The target is a lipocalin-like domain-containing protein from Flavobacteriaceae.

Target sequence: MNKKILFFLFGIVLLGCAKNNPEEQLEHLTGYWEIDRVEITEDSVINYKVNATVDYIEFDGEEGFRKKVKPQFDGSYKTSEDIEEISAQIENDSLRLHYKTPFDEWTETVISAEEDKFSVLNRDGKIYHYTKFTSLLDENEEEK

Starting nanobody, numbered sequentially along the chain: EVQLVESGGGLVQAGGSLRLSCVASGITVSKSLMAWYRQPPGNERDWVATIVLKLTEYADSVKGRFTVSRDNAKNTLYLQMNSLEPEDTATYYCWDNRNRIWGQGTLVTVSS

All structures and binding changes here are computed predictions, not experimental observations.

## Mutant 1: T28->I

The T28->I mutant's predicted grip on the target is about the same as before. Binder position 28 lies in CDR1, and neither threonine nor the more hydrophobic isoleucine keeps a lasting contact with the target, which probably explains the indifference. The starting design remains the incumbent, the best design so far.

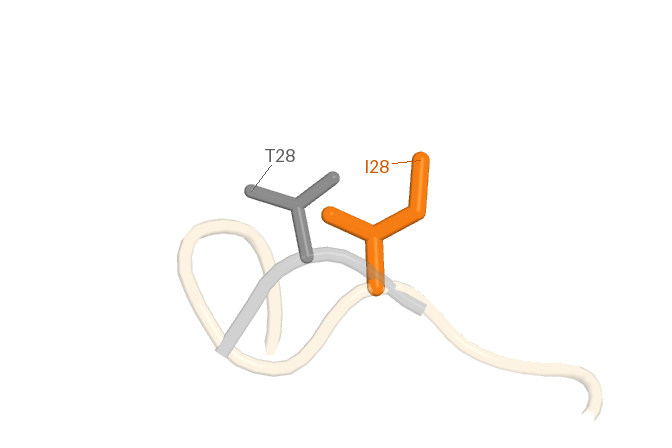
T28->I, with the old side chain gray and the new one orange; target residues, blue in close-ups, are too distant to appear. These views use one predicted model apiece and draw its polar contacts as dashes; the text goes by what most predictions agree on, which may be fewer bonds.

## Mutant 2: L33->K

With L33->K present, the binder's hold is expected to loosen sharply. In CDR1, L33 rests against the target's I83 and E85, and its backbone hydrogen-bonds to E85. With lysine, no reliable bound arrangement emerges. An acidic neighbor might seem to invite a positive charge, but this site probably needs nonpolar packing against I83. The incumbent keeps leucine.

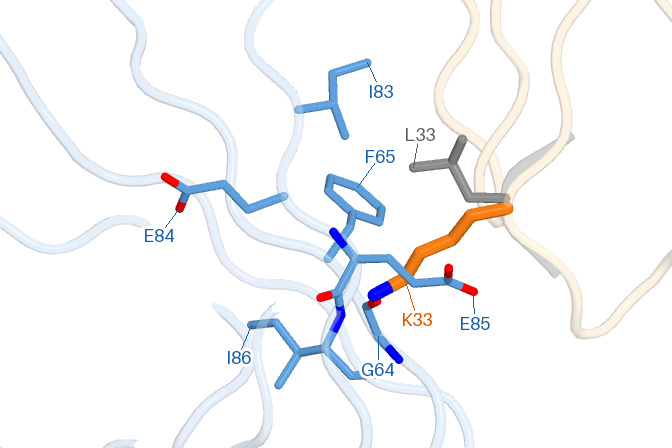
L33->K, overlaid on the incumbent's pose, near target residues F65, I83 and E85.

## Mutant 3: V29->I/K54->S

For V29->I/K54->S, the prediction is improved binding relative to the incumbent. Binder position 29 in CDR1 has no stable target contact before or after. In CDR2, K54 only grazes the target's E58, whereas the shorter S54 hydrogen-bonds to it through both backbone and side chain. The binder's K31 also gains a salt bridge to target D60 and packing against target E63.

A closer fit to this acidic patch plausibly explains the gain, though neither replacement is tested alone. Both carry forward in the new incumbent.

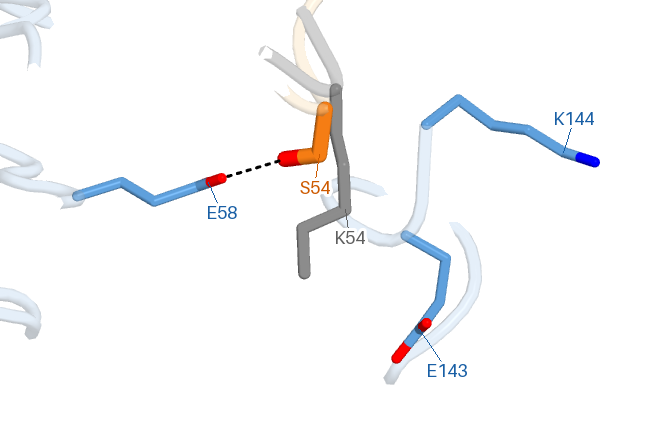
K54->S with target residues E58, E143 and K144.

## Mutant 4: S32->R

The S32->R mutant's modelled grip is tighter than before, and it becomes the incumbent. The contacts do not explain why. This CDR1 position only brushes the target's E85 as either serine or arginine. Elsewhere, binder E57 and N97 lose packing against target T79 and T101, respectively, while binder R100 loses a salt bridge to target E105 and sits near the like charge of target K100. General attraction between arginine and an acidic surface may contribute.

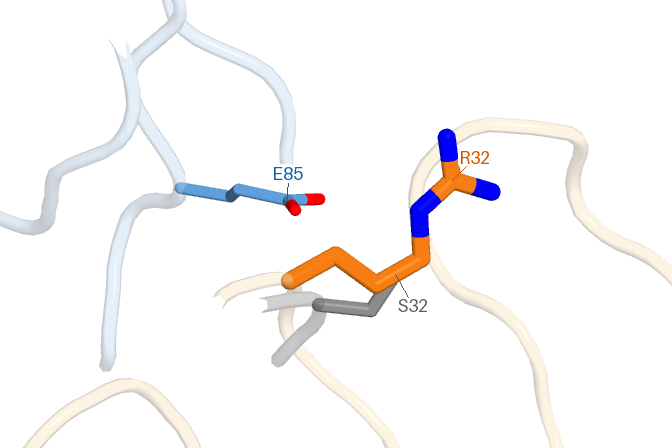
S32->R beside target residue E85.

## Mutant 5: L33->M/T50->S/L55->Y

Provided L33->M/T50->S/L55->Y is present, the binder's hold is predicted to tighten. In CDR1, M33 preserves leucine's packing against target I83 and E85 and the backbone hydrogen bond to E85. In CDR2, S50 lacks threonine's methyl group and retains little contact with I83, while Y55 takes over leucine's place against target F65, K67 and I83. Binder L53 loses contact with target G64, and binder S54 gives up its hydrogen bonds to target E58.

An aromatic ring may cover the patch around F65 better, but the gain belongs to the replacements as a set. All three enter the incumbent.

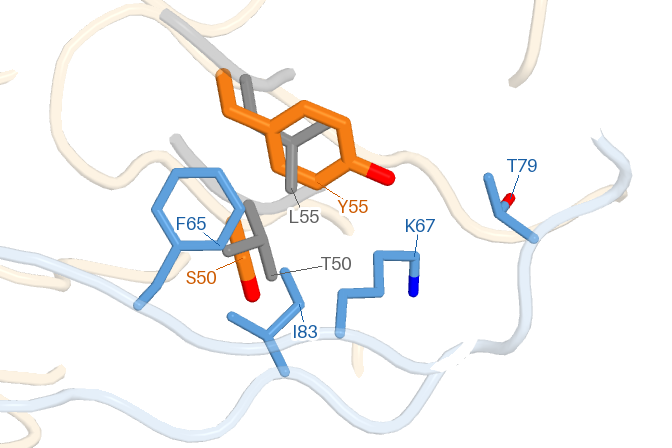
L55->Y and T50->S with target residues F65, K67, T79 and I83.

## Mutant 6: N97->M

For N97->M, computed binding is much weaker than the incumbent's. In CDR3, N97 hydrogen-bonds to the target's E85 and to the backbone of target K100. Methionine has no amide to reproduce those bonds, a likely reason why the mutant cannot be placed on the target with confidence. Asparagine stays.

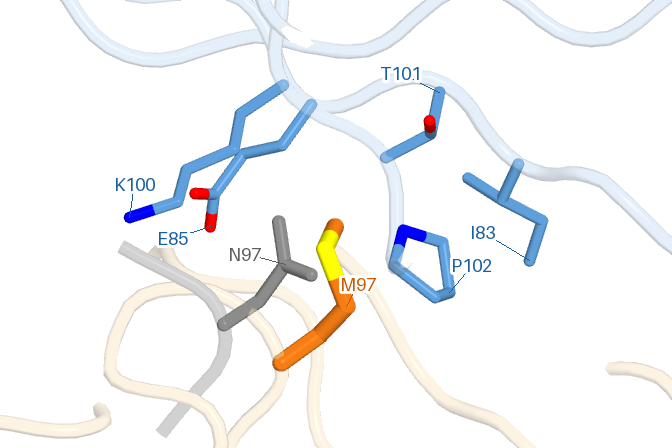
N97->M among target residues I83, E85, K100, T101 and P102.

## Mutant 7: Y55->Q

The Y55->Q mutant's predicted grip is far looser than before, and its position on the target is uncertain. Both leucine and tyrosine at this CDR2 position lie against target F65, K67 and I83. Glutamine is flexible and polar, and probably offers too little nonpolar surface for that patch. The incumbent keeps Y55.

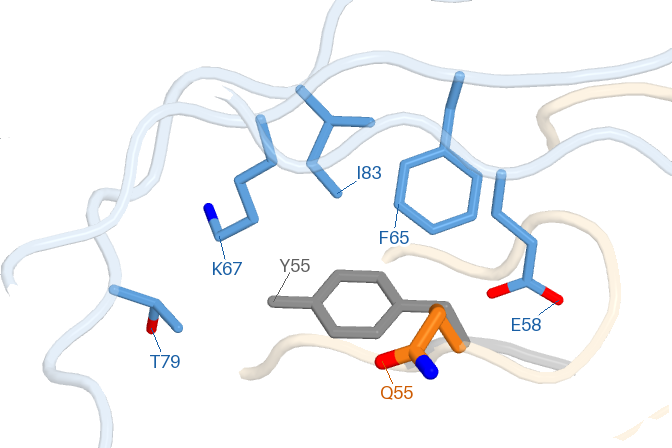
Y55->Q, superposed on the incumbent's pose, with target residues F65, K67 and I83.

## Mutant 8: R32->K/N97->S/R98->K

Given R32->K/N97->S/R98->K, the binder's hold is expected to loosen greatly, so the incumbent stands. No dependable complex is predicted. Binder R32 has little direct contact, but R98 in CDR3 forms salt bridges with target E63 and E85, and its backbone bonds to target K100. Lysine keeps the charge without arginine's broad, flat hydrogen-bonding group, and serine may be too short to make the bonds of binder N97. Either could matter, and their effects cannot be separated.

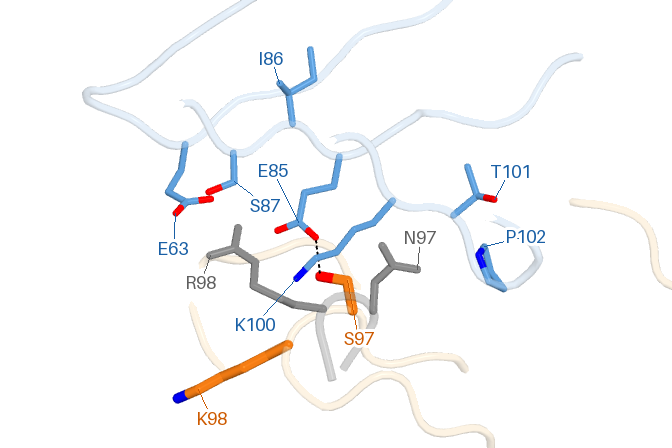
R98->K and N97->S near target residues E63, E85 and K100.

## Mutant 9: V52->A/Y55->R/N97->R

For V52->A/Y55->R/N97->R, the prediction is severely weakened binding, with no well-defined complex. In the incumbent, V52 and Y55 of CDR2 both touch target F65, and N97 of CDR3 bonds to target E85 and K100. The replacements shrink one nonpolar side chain and put long, charged ones at the other positions, possibly disturbing both loops. None is kept.

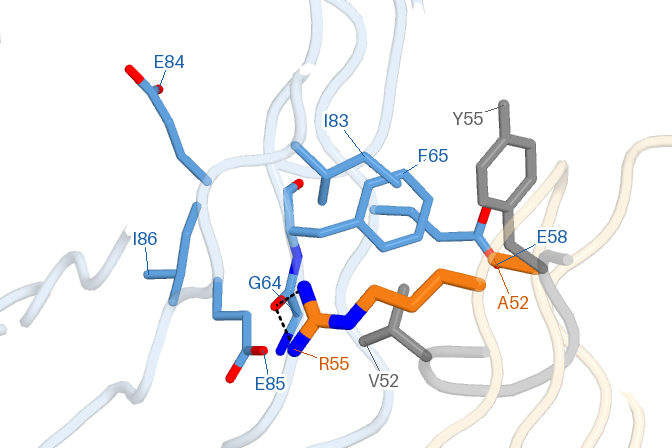
Y55->R and V52->A with target residues E58, F65, I83 and E85.

## Mutant 10: E57->R

The E57->R mutant's computed grip is looser than before. In CDR2, E57 forms a salt bridge with target K67, hydrogen-bonds to target T79 and lies against K67 and I83. Arginine instead bonds to the backbone of target S80 and E81 and leans on E81 and I83. These new contacts apparently do not repay the lost charge pair and T79 bond, so glutamate stays.

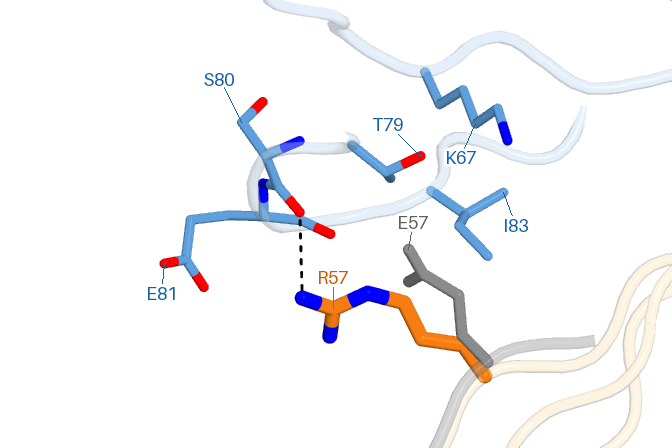
E57->R with target residues K67, T79, S80, E81 and I83.

## Mutant 11: V52->L/Y55->R/R98->K

With V52->L/Y55->R/R98->K in place, the binder's hold is predicted to loosen drastically. There is no trustworthy bound structure, so the incumbent's contacts are the only guide. Leucine may crowd target F65 where valine fits, arginine brings a positive charge toward target K67, and lysine may bridge target E63 and E85 less well. No single cause is isolated, and the incumbent is unchanged.

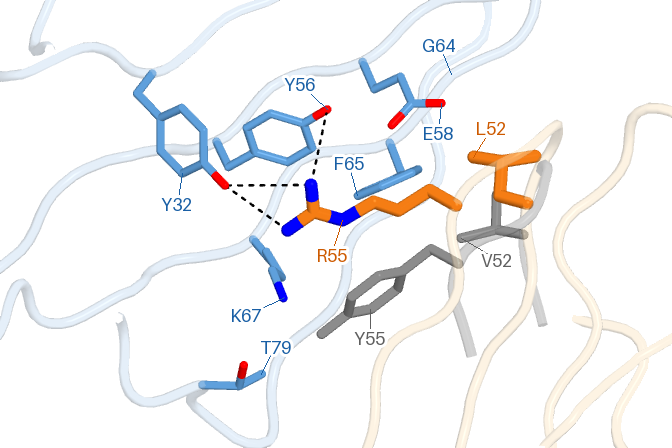
Y55->R and V52->L near target residues E58, F65, K67 and T79.

## Mutant 12: S50->F/L53->V/E57->T

For S50->F/L53->V/E57->T, all in CDR2, modelled binding is weaker than the incumbent's. Binder F50 and V52 gain packing against target I83. However, L53 spans target E58, F59, D60, E63 and F65, whereas the shorter valine meets only G64 and F65. Binder T57 hydrogen-bonds to target E81 in place of glutamate's links to K67 and T79, and the binder's own D60 comes near the like charge of E81. The losses seem to outweigh the added packing, and the set is dropped.

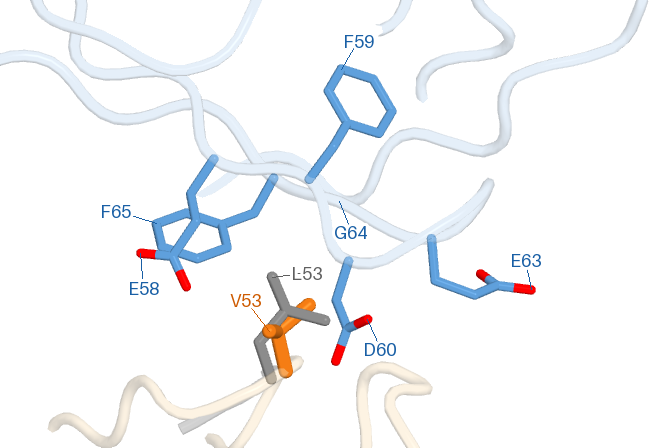
L53->V with target residues E58, F59, D60, E63, G64 and F65.

## Mutant 13: E57->N/R98->P/R100->F

The E57->N/R98->P/R100->F mutant's expected grip is far looser than before, with no convincing placement on the target. In the incumbent, R100 of CDR3 hydrogen-bonds to the backbone of target T101, P102 and D104, which a phenylalanine side chain cannot do. The other replacements remove the charges that pair with target K67, E63 and E85, and proline may also distort CDR3. Any of these could contribute, and none carries forward.

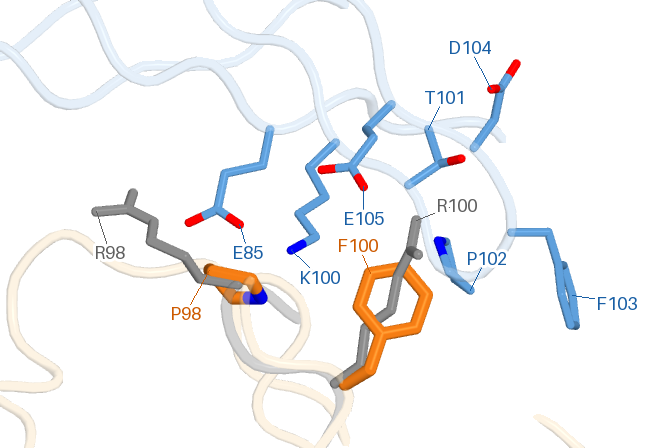
R100->F and R98->P, overlaid on the incumbent's pose, with target E85 and K100 through E105.

## Mutant 14: N97->Y

Once N97->Y is present, the binder's hold is predicted to loosen greatly, and its bound position is unresolved. Tyrosine can hydrogen-bond, but its hydroxyl sits at the far end of a bulky ring. Together with the methionine result, this suggests that the site between target E85 and the K100 backbone needs a compact polar group. The incumbent retains N97.

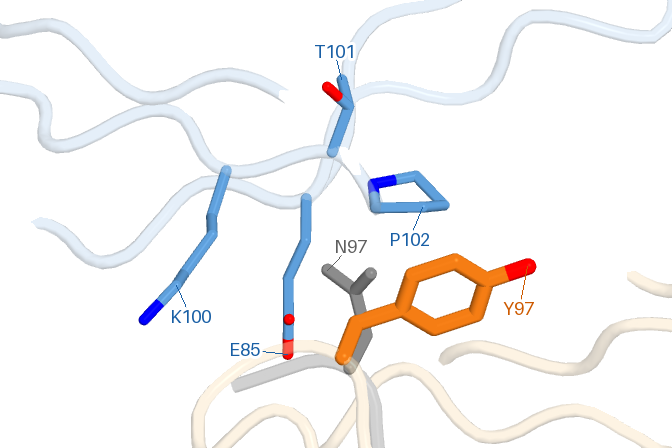
N97->Y, superposed on the incumbent's pose, with target residues E85, K100, T101 and P102.

## Mutant 15: L53->K/E57->K/R100->Y

For L53->K/E57->K/R100->Y, computed binding falls far below the incumbent's, and no reliable complex emerges. Lysine at binder position 53 has acidic target neighbors but may sacrifice leucine's broad packing. At 57 it would face the like charge of target K67, while tyrosine at 100 is unlikely to reproduce arginine's bonds to the target backbone. Their separate costs are unknown, and all are discarded.

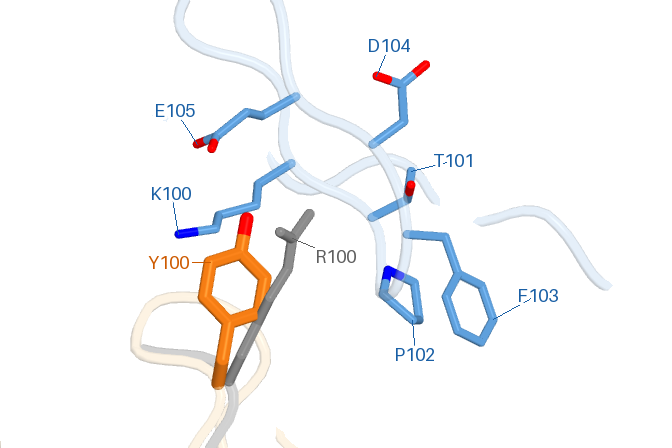
R100->Y, overlaid on the incumbent's pose, beside target residues K100 through E105.

## Mutant 16: R32->E/N97->S/R98->T

The R32->E/N97->S/R98->T mutant's predicted grip is much looser than before, and its binding geometry is uncertain. Threonine cannot form the salt bridges of binder R98 with target E63 and E85, glutamate adds negative charge near E85, and serine shortens the hydrogen-bonding side chain at 97. Together they probably match this acidic surface poorly. The incumbent stays.

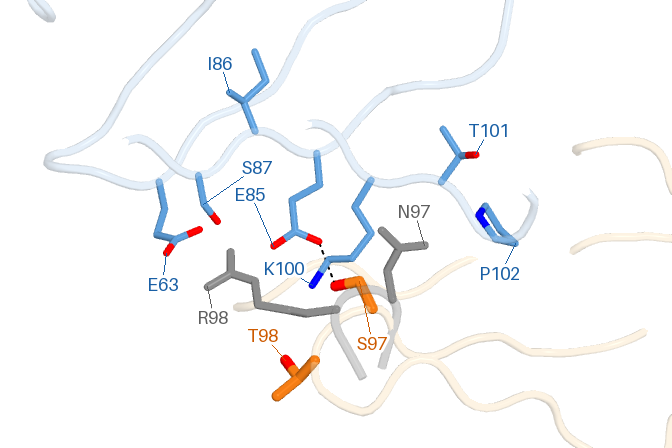
N97->S and R98->T with target residues E63, E85, S87 and K100.

## Mutant 17: L53->F/Y55->R

With L53->F/Y55->R, the binder's hold is expected to loosen sharply, and no clear bound arrangement is found. Both original CDR2 residues lie against target F65. Phenylalanine remains hydrophobic but may be too bulky, while arginine replaces an aromatic face with a charge near target K67. That fits the glutamine result at binder position 55, although arginine is not tested alone. Neither replacement is kept.

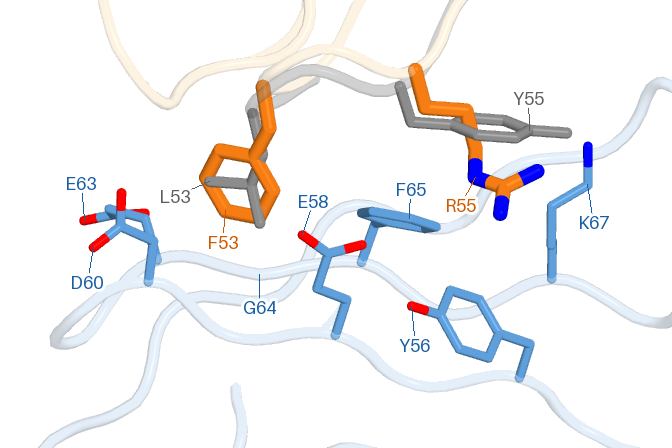
L53->F and Y55->R near target residues E58, D60, E63, F65 and K67.

## Mutant 18: R32->L/V52->L/Y55->H

For R32->L/V52->L/Y55->H, the prediction is greatly weakened binding, without a dependable complex. The binder loses the previously favorable R32, enlarges the residue touching target F65, and offers a smaller, more polar ring to target F65, K67 and I83. Poorer CDR2 packing is a plausible cause, but the effects are entangled. The incumbent is retained.

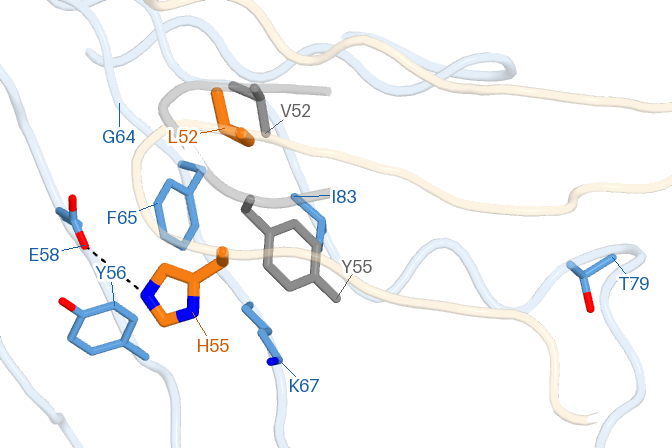
Y55->H and V52->L with target residues F65, K67, T79 and I83.

## What this target wants from a binder

The best design overall is mutant 5, which carries V29->I/S32->R/L33->M/T50->S/K54->S/L55->Y. It is predicted to bind far better than the starting nanobody, and its interface is modelled with confidence.

Final sequence: EVQLVESGGGLVQAGGSLRLSCVASGITISKRMMAWYRQPPGNERDWVASIVLSYTEYADSVKGRFTVSRDNAKNTLYLQMNSLEPEDTATYYCWDNRNRIWGQGTLVTVSS

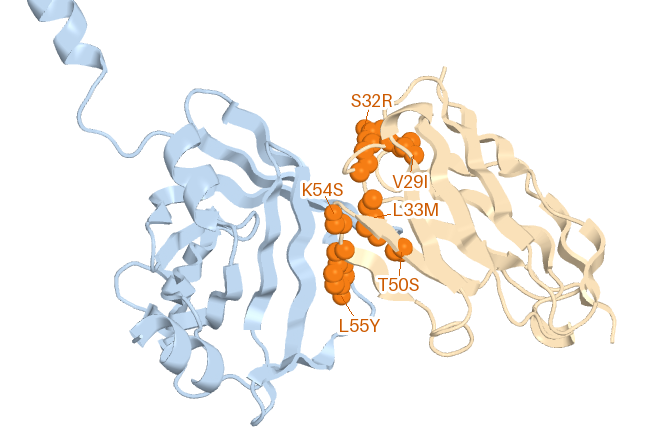
The final complex, with the target pale blue, the binder pale orange and side chains that differ from the start as orange spheres.

The predictions favor nonpolar cover over the target's F65 and I83. On the binder, that means leucine or methionine at 33, valine at 52, leucine at 53, and tyrosine or leucine at 55. The binder's W47 and W95 add packing against target E81 and P102, respectively, though neither is varied.

Around this core, the predictions favor well-placed polar partners. Binder E57 pairs with target K67, binder K31 with target D60, and binder R98 with target E63 and E85. The compact amide of binder N97 links target E85 to the K100 backbone, and binder R100 bonds to the target backbone around P102. Arginine is also preferred to serine at binder position 32, despite little direct contact.

Single replacements in the binder argue against lysine at 33, glutamine at 55, charge reversal at 57 and bulky residues at 97. The case for keeping 52, 53, 98 and 100 is less direct, because they change only in combinations. Although the target surface is rich in acidic residues, the predictions favor added positive charge only where it leaves the nonpolar packing and the salt bridge to target K67 intact.